The starting design was a 115-residue nanobody (VHH) modelled against a DNA methyltransferase from Cellvibrionaceae, possibly a single domain of the enzyme. All structures and binding outcomes here were computed, not measured.

Target sequence: MTLPSSLAPFSQRVITLLQSVPYGRVATYGAIAAAAGSPRAARQVVRLLHACSDKYQLPWHRIVNRDGEIVLSDEASRWRQARLLEAEGVSVDARGRVDLPRFGWQPPG

Starting nanobody: QLQLVESGGGLVQAGGSMRLSCAASRNIANYEMGWHRQAPGKQRELVAKIDVTIPDYADSVKGRFTISRDNTKNTVYLQMNSLKVEDTAVYYCAAIPFLSERQYWGQGTQVTVSS

Folding the sequences together gives this model.
Amino acid sequence: MTLPSSLAPFSQRVITLLQSVPYGRVATYGAIAAAAGSPRAARQVVRLLHACSDKYQLPWHRIVNRDGEIVLSDEASRWRQARLLEAEGVSVDARGRVDLPRFGWQPPG
Amino acid sequence: QLQLVESGGGLVQAGGSMRLSCAASRNIANYEMGWHRQAPGKQRELVAKIDVTIPDYADSVKGRFTISRDNTKNTVYLQMNSLKVEDTAVYYCAAIPFLSERQYWGQGTQVTVSS
């Protein structure tokens, strides 16, 4: 999918990195932000996921916090993320955590 | 950008069965899918929805209708059994992406239940 040039460069890099997260693996918000060139911009990664996941078919369910936790604000979205991860073979524990040593993927850069 | 196209509607006698299909233009795994209906002179109402694997139904159709999805075919189904004249309506497929409030609609398919 070709990204429009009107998107900010950071947003373009984030979207490209998100699209790269492999099936059956997870990345953290912070690792995506850092690889996109702004290591302190994890909140902007969250905002892009909410604004752009439908438009660019982003694998938003593969993104967790630095502790491997599912942290979406509403219970339905947390439940959906867990079910989507389990369908890919990624185990989610009772607290909503993914084992990052086992399933983590480090974005390039 | 998601497009939904319903099919399978038509005329059916009361007590009969009918299966509606909704073909999506792209993968639907990240969408809550549903069926709504609108009878003449009435407001559009939710009939059934399916959130990942969990269905939910309007009281008027519980036990008679079954929603299902096949993500490999990008298709959602509504199996309608024990049809009643009051089920006569245009049936619309709907999709809500996870993490979004945007809702996509199909064009609708007519279901007519004759007595």

Residues are numbered sequentially along each chain, without an antibody scheme. The nanobody sat on a mostly helical surface. In CDR1, Arg26 formed a salt bridge with target Asp54, Tyr31 hydrogen-bonded to the same aspartate, and Glu32 paired with target Arg80. In CDR2, Asp51 also paired with that arginine, while Val52 and Ile54 lay against target Trp79. In CDR3, Pro97 and Tyr104 met target Asp54, and Phe98 and Leu99 rested on target Trp60.

## Round 1: p.Pro97Gly

In predicted binding, p.Pro97Gly versus the reference (the best design so far, here the start) went to the reference. The CDR3 proline had rested against target Asp54, whereas glycine made no lasting contact. Binder Ser100 picked up a hydrogen bond and packing with that aspartate, apparently too little to replace the proline's ring and stiffness.

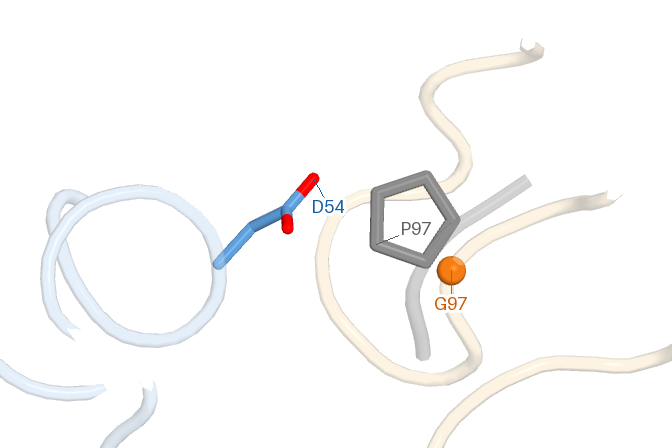
Binder p.Pro97Gly beside target Asp54, with the old side chain in gray, the new residue in orange and the target in blue. Here and below, any dashes link polar atoms that lie close in one sampled model; the text goes by what most predictions agree on, which may be fewer bonds.

## Round 2: p.Tyr31Asn

The outcome of p.Tyr31Asn was a large predicted loss of binding. The CDR1 tyrosine had hydrogen-bonded to target Asp54, and the variant could not be placed reliably on the target. Asparagine can donate hydrogen bonds too, but may have lacked the reach.

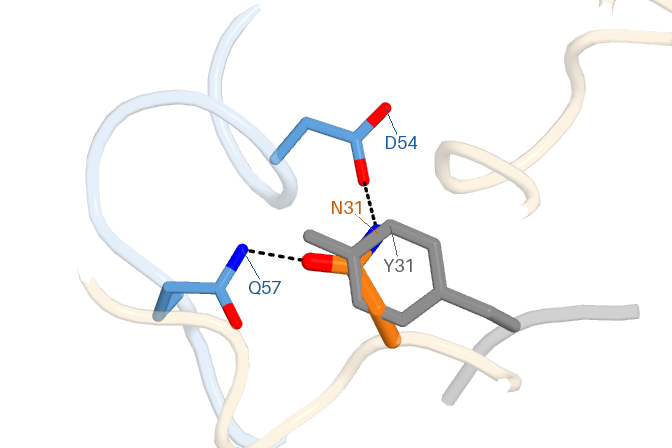
Binder p.Tyr31Asn with target Asp54 and Gln57.

## Round 3: p.Phe98Asp

Our calculations indicated that p.Phe98Asp strongly disfavored complex formation. The CDR3 phenylalanine had lain against target Trp60, Arg80 and Leu84, and no convincing binding mode emerged with aspartate. Despite the nearby arginine, stripping water from a carboxylate in this largely nonpolar patch was probably costly.

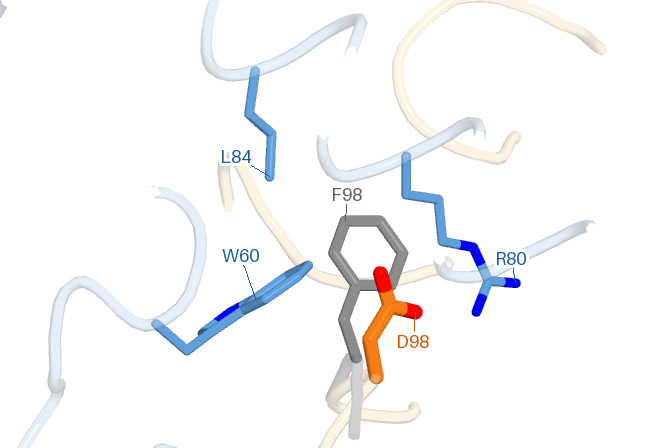
Binder p.Phe98Asp, laid onto the earlier design's pose, with target Trp60, Arg80 and Leu84.

## Round 4: p.Tyr31Lys

As a result of p.Tyr31Lys, much of the predicted affinity was lost. Lysine could in principle replace the tyrosine's hydrogen bond to target Asp54 with a salt bridge, yet the modelled complex was uncertain. Complementary charge on a flexible chain seemed a poor substitute for a hydroxyl on a rigid ring.

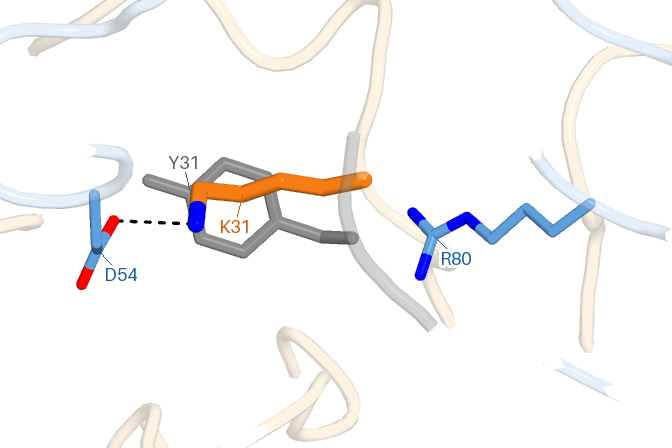
Binder p.Tyr31Lys with target Asp54 and Arg80.

## Round 5: p.Tyr31Trp

With p.Tyr31Trp, the nanobody was predicted to bind far more loosely. No dependable pose was found. Tryptophan is aromatic but bulkier, and lacks the hydroxyl suited to target Asp54. Together with the asparagine and lysine results, this suggested a need for tyrosine's particular shape and hydrogen-bond geometry.

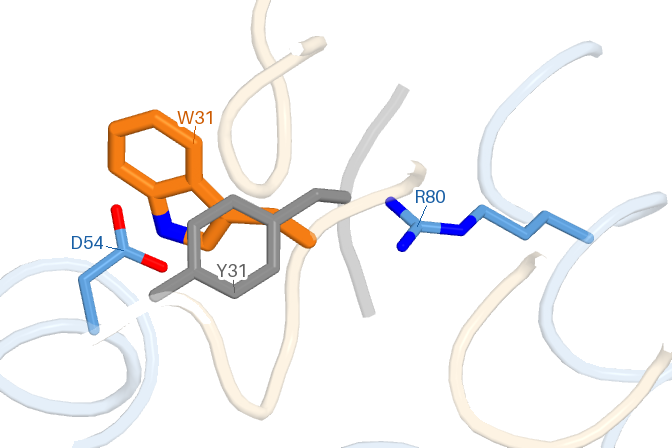
Binder p.Tyr31Trp with target Asp54 and Arg80.

## Round 6: p.Leu99Gln

Setting p.Leu99Gln against the reference gave the reference a large advantage in computed binding. The CDR3 leucine had leaned on target Trp60, and the variant's placement was unresolved. A polar amide was presumably a worse partner for the indole surface.

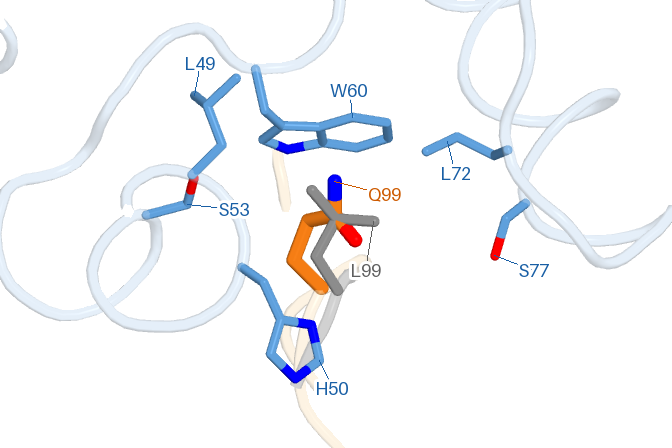
Binder p.Leu99Gln among target Leu49, His50, Ser53, Trp60, Leu72 and Ser77.

## Round 7: p.Phe98Thr

The outcome of p.Phe98Thr was a loss of predicted binding. Threonine still touched target Trp60 and Arg80, reached target Ser77 and hydrogen-bonded to the arginine, but it gave up target Leu84. Binder Val52 also shifted from target Arg80 to Arg83. The new polar bond apparently did not repay the reduced hydrophobic coverage.

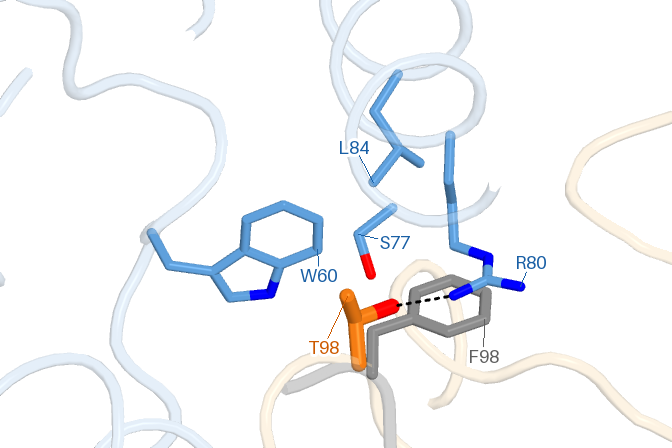
Binder p.Phe98Thr with target Trp60, Ser77, Arg80 and Leu84.

## Round 8: p.Phe98Gln

Our calculations indicated that p.Phe98Gln weighed heavily against complex formation. The variant had no trustworthy pose. Glutamine is longer than threonine, so reach alone seemed insufficient: the patch formed by target Trp60, Arg80 and Leu84 appeared to need nonpolar bulk.

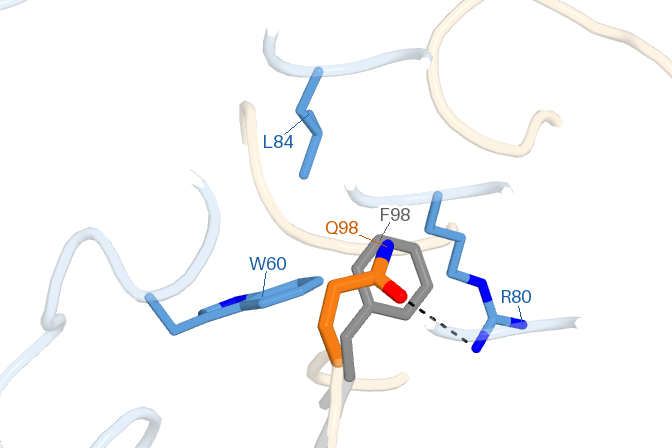
Binder p.Phe98Gln with target Trp60, Arg80 and Leu84.

## Round 9: p.Val52Tyr

As a result of p.Val52Tyr, predicted affinity fell sharply. The compact CDR2 valine had fitted against target Trp79 and Arg80. Tyrosine may have crowded that helix, although the variant's position was too uncertain to confirm this.

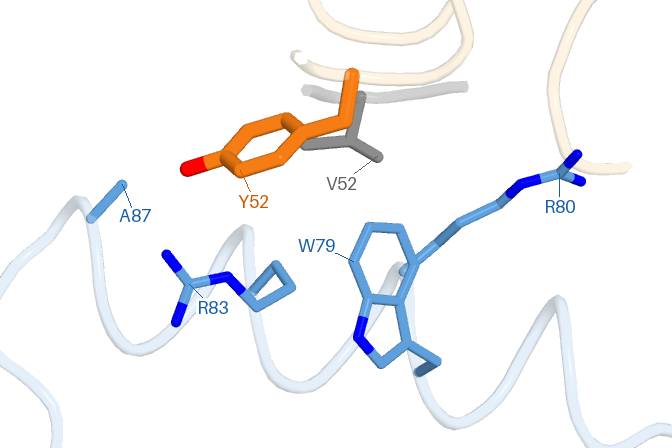
Binder p.Val52Tyr with target Trp79, Arg80, Arg83 and Ala87.

## Round 10: p.Glu101Gly

With p.Glu101Gly, the nanobody was predicted to bind more tightly, and the variant became the reference. Neither residue at this CDR3 position held a stable target contact, so direct contacts did not explain the gain. Elsewhere, binder Ser100 gained a hydrogen bond to the backbone of target His50, while binder Asp51 and Val52 reached target Trp79 and Arg83, respectively. Glycine may have let the loop settle differently, or removing the charge may have helped.

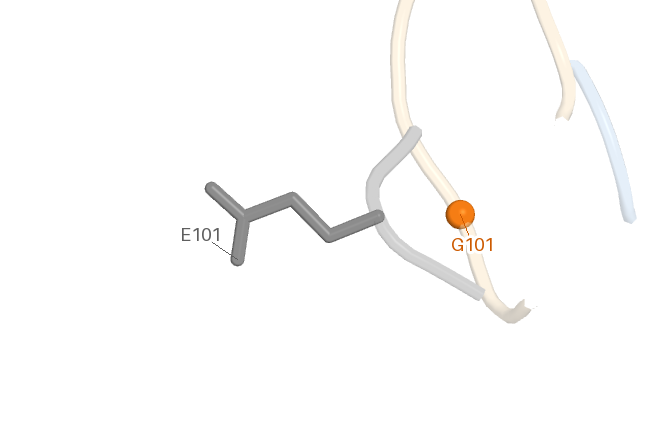
Binder p.Glu101Gly, with the old binder laid onto the new pose and no target residue near enough to draw.

## Round 11: p.Pro97Arg

Between p.Pro97Arg and the reference, predicted binding favored the reference. Arginine kept contact with target Asp54 and hydrogen-bonded to target Gln57 and the backbones of target Ser53 and Leu58. Binder Asn30 and Tyr31 also gained hydrogen bonds. However, binder Arg26 and Ser100 lost theirs to the target backbone, and binder Asp51 left target Trp79. As with glycine, new contacts may not have compensated for losing proline's restraint on the loop.

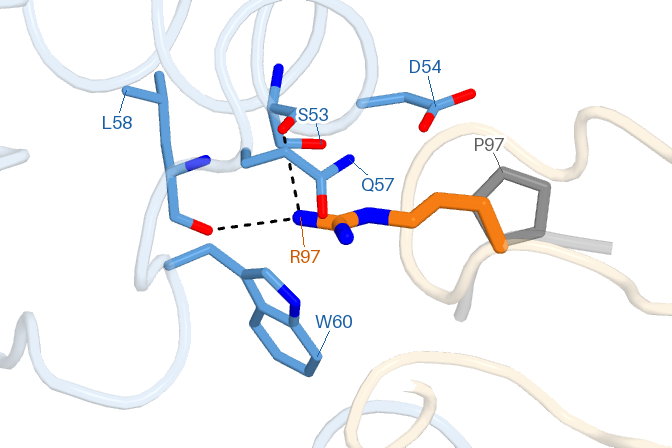
Binder p.Pro97Arg with target Ser53, Asp54, Gln57, Leu58 and Trp60.

## Round 12: p.Ser100Leu

The outcome of p.Ser100Leu was weaker modelled binding. The serine's hydrogen bond to the backbone of target His50 disappeared, and leucine only grazed target His50 and Asp54. Other binder residues lost packing with target Leu72, Trp79 and Arg83. A small polar side chain seemed to suit this part of CDR3 better.

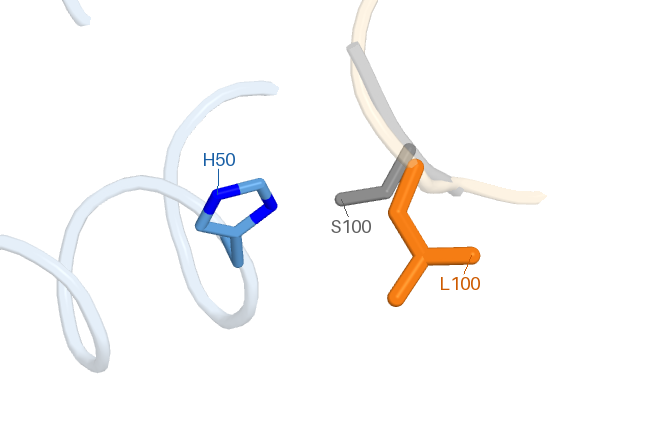
Binder p.Ser100Leu beside target His50.

## Round 13: p.Phe98Met

Our calculations indicated that p.Phe98Met favored complex formation, and it joined p.Glu101Gly in the reference. Methionine preserved the packing against target Trp60, Arg80 and Leu84, and its backbone gained a hydrogen bond to the arginine, although binder Asp51 lost touch with target Trp79. A flexible nonpolar chain plausibly filled the patch while allowing better backbone placement.

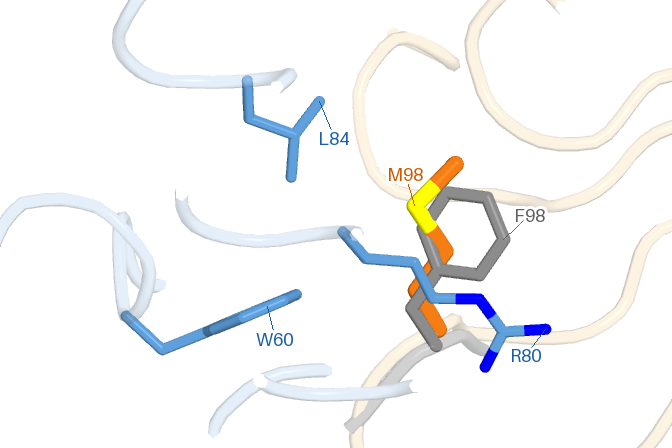
Binder p.Phe98Met with target Trp60, Arg80 and Leu84.

## Round 14: p.Pro97Gly

As a result of p.Pro97Gly on the updated reference, predicted affinity was lost. Glycine scarcely reached target Asp54, and the hydrogen bonds from binder Met98 to target Arg80 and from binder Ser100 to target His50 both vanished. This supported the idea that proline held its neighbors in position.

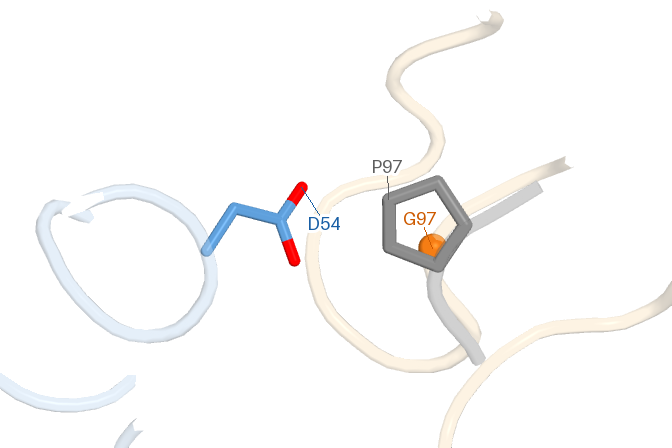
Binder p.Pro97Gly beside target Asp54.

## Round 15: p.Asn30Leu

With p.Asn30Leu, the nanobody was expected to bind more tightly, and the substitution was carried into the reference. The CDR1 asparagine had hydrogen-bonded to target His61, whereas leucine nestled against target Trp60, His61 and Leu84. Wider coverage of the patch occupied by binder Met98 probably outweighed losing both that bond and the contact between binder Val52 and target Trp79.

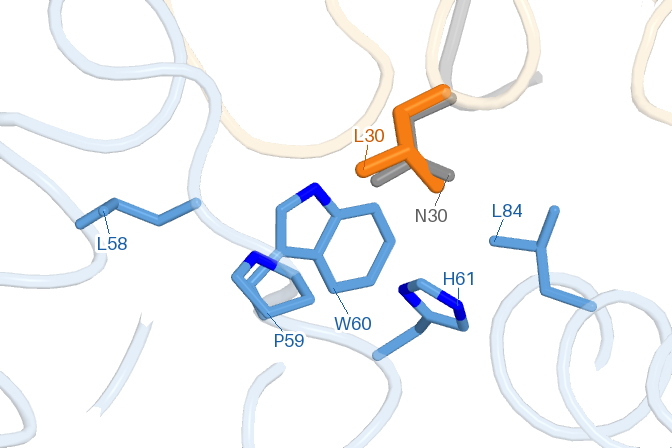
Binder p.Asn30Leu with target Leu58, Pro59, Trp60, His61 and Leu84.

## Round 16: p.Leu99Gln

For p.Leu99Gln versus the current reference, the predicted binding advantage lay with the reference. Glutamine kept target Trp60 and touched target Ser53, but lost the leucine's contacts with target His50 and Leu72. The penalty was milder than in round 6, perhaps because the surrounding interface now offered more support.

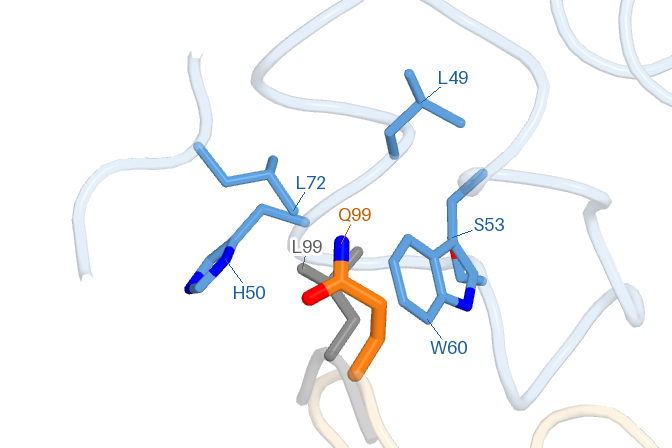
Binder p.Leu99Gln with target Leu49, His50, Ser53, Trp60 and Leu72.

## Round 17: p.Leu30Ile

The outcome of p.Leu30Ile was a loss of computed binding. Isoleucine merely brushed target Leu58, Trp60, His61 and Leu84. Binder Tyr31 and Val52 also lost packing against target Asp54 and Arg83, respectively. Because the isomers are similarly hydrophobic, branching nearer the backbone was the likely problem.

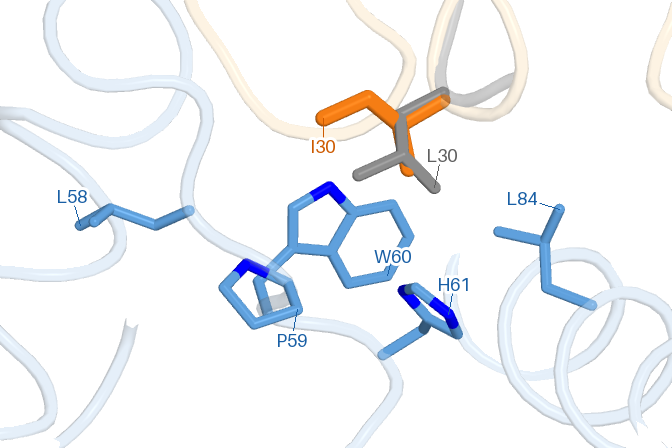
Binder p.Leu30Ile with target Leu58, Pro59, Trp60, His61 and Leu84.

## Round 18: p.Asp51Arg

Our calculations indicated that p.Asp51Arg disfavored complex formation. The CDR2 salt bridge to target Arg80 was gone, and the new arginine lay against target Trp79 instead. Binder Leu30 also slipped off target Trp60. Reversing the charge probably traded attraction for repulsion.

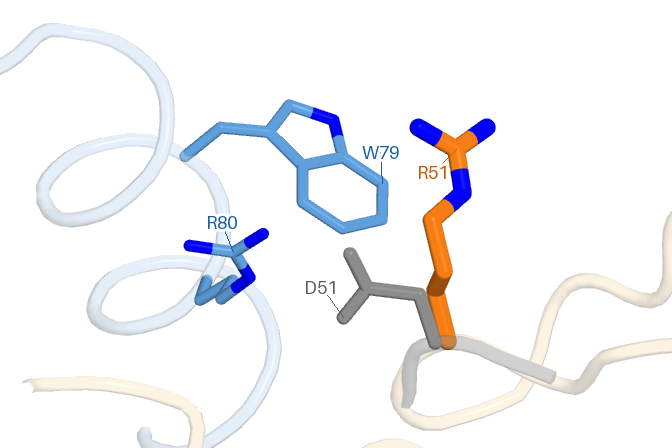
Binder p.Asp51Arg with target Trp79 and Arg80.

## Round 19: p.Met98Tyr

As a result of p.Met98Tyr, predicted affinity was essentially neither gained nor lost, and the reference kept methionine. Tyrosine covered target Trp60, Arg80 and Leu84 without the backbone hydrogen bond. Elsewhere, the binder gained packing with target Trp79 and Leu49 and lost some with target Asp54 and Arg83. These changes may have balanced out, with the ring supplying the necessary nonpolar bulk.

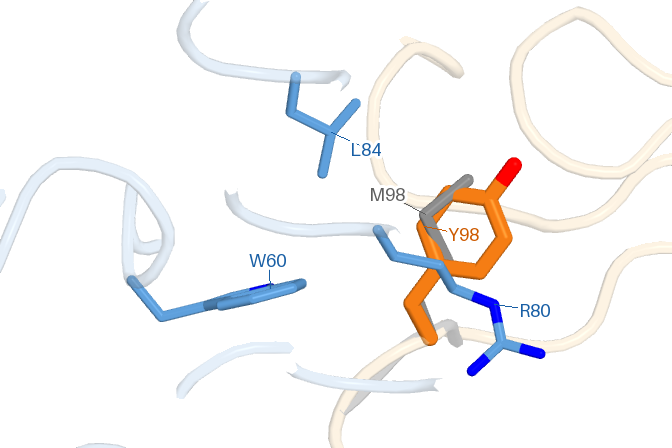
Binder p.Met98Tyr with target Trp60, Arg80 and Leu84.

## Final design and target preferences

The best design was p.Asn30Leu/p.Phe98Met/p.Glu101Gly. It was predicted to bind far better than the start, and its interface was modelled with confidence.

Final nanobody: QLQLVESGGGLVQAGGSMRLSCAASRNIALYEMGWHRQAPGKQRELVAKIDVTIPDYADSVKGRFTISRDNTKNTVYLQMNSLKVEDTAVYYCAAIPMLSGRQYWGQGTQVTVSS

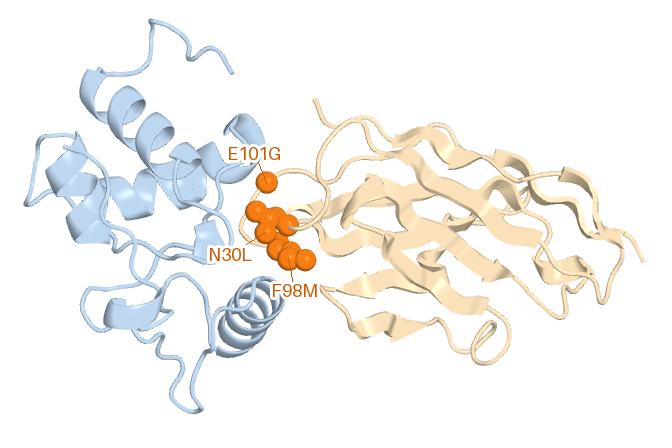
The whole final complex, with the target in pale blue, the binder in pale orange and side chains that differ from the start as orange spheres.

The predictions favored a hydrophobic center over target Trp60 and Leu84. On the binder, this meant leucine at position 30 in preference to asparagine or isoleucine, a large and mostly nonpolar residue such as methionine or tyrosine at 98, and leucine at 99. Polar contacts flanked this center: binder Asp51 paired with target Arg80, binder Ser100 bonded to the backbone of target His50, and binder Tyr31 and Tyr104 (the latter never varied) bonded to target Asp54. CDR3 fared best with proline at 97 and glycine at 101, probably for reasons of loop shape.

The predictions argued against aspartate, threonine or glutamine at binder position 98, glutamine at 99, a positive charge at 51, a bulky ring at 52, leucine at 100, and every tested replacement of Tyr31 or Pro97. Extra hydrogen bonds were not favored when they came at the expense of hydrophobic coverage or the CDR3 proline.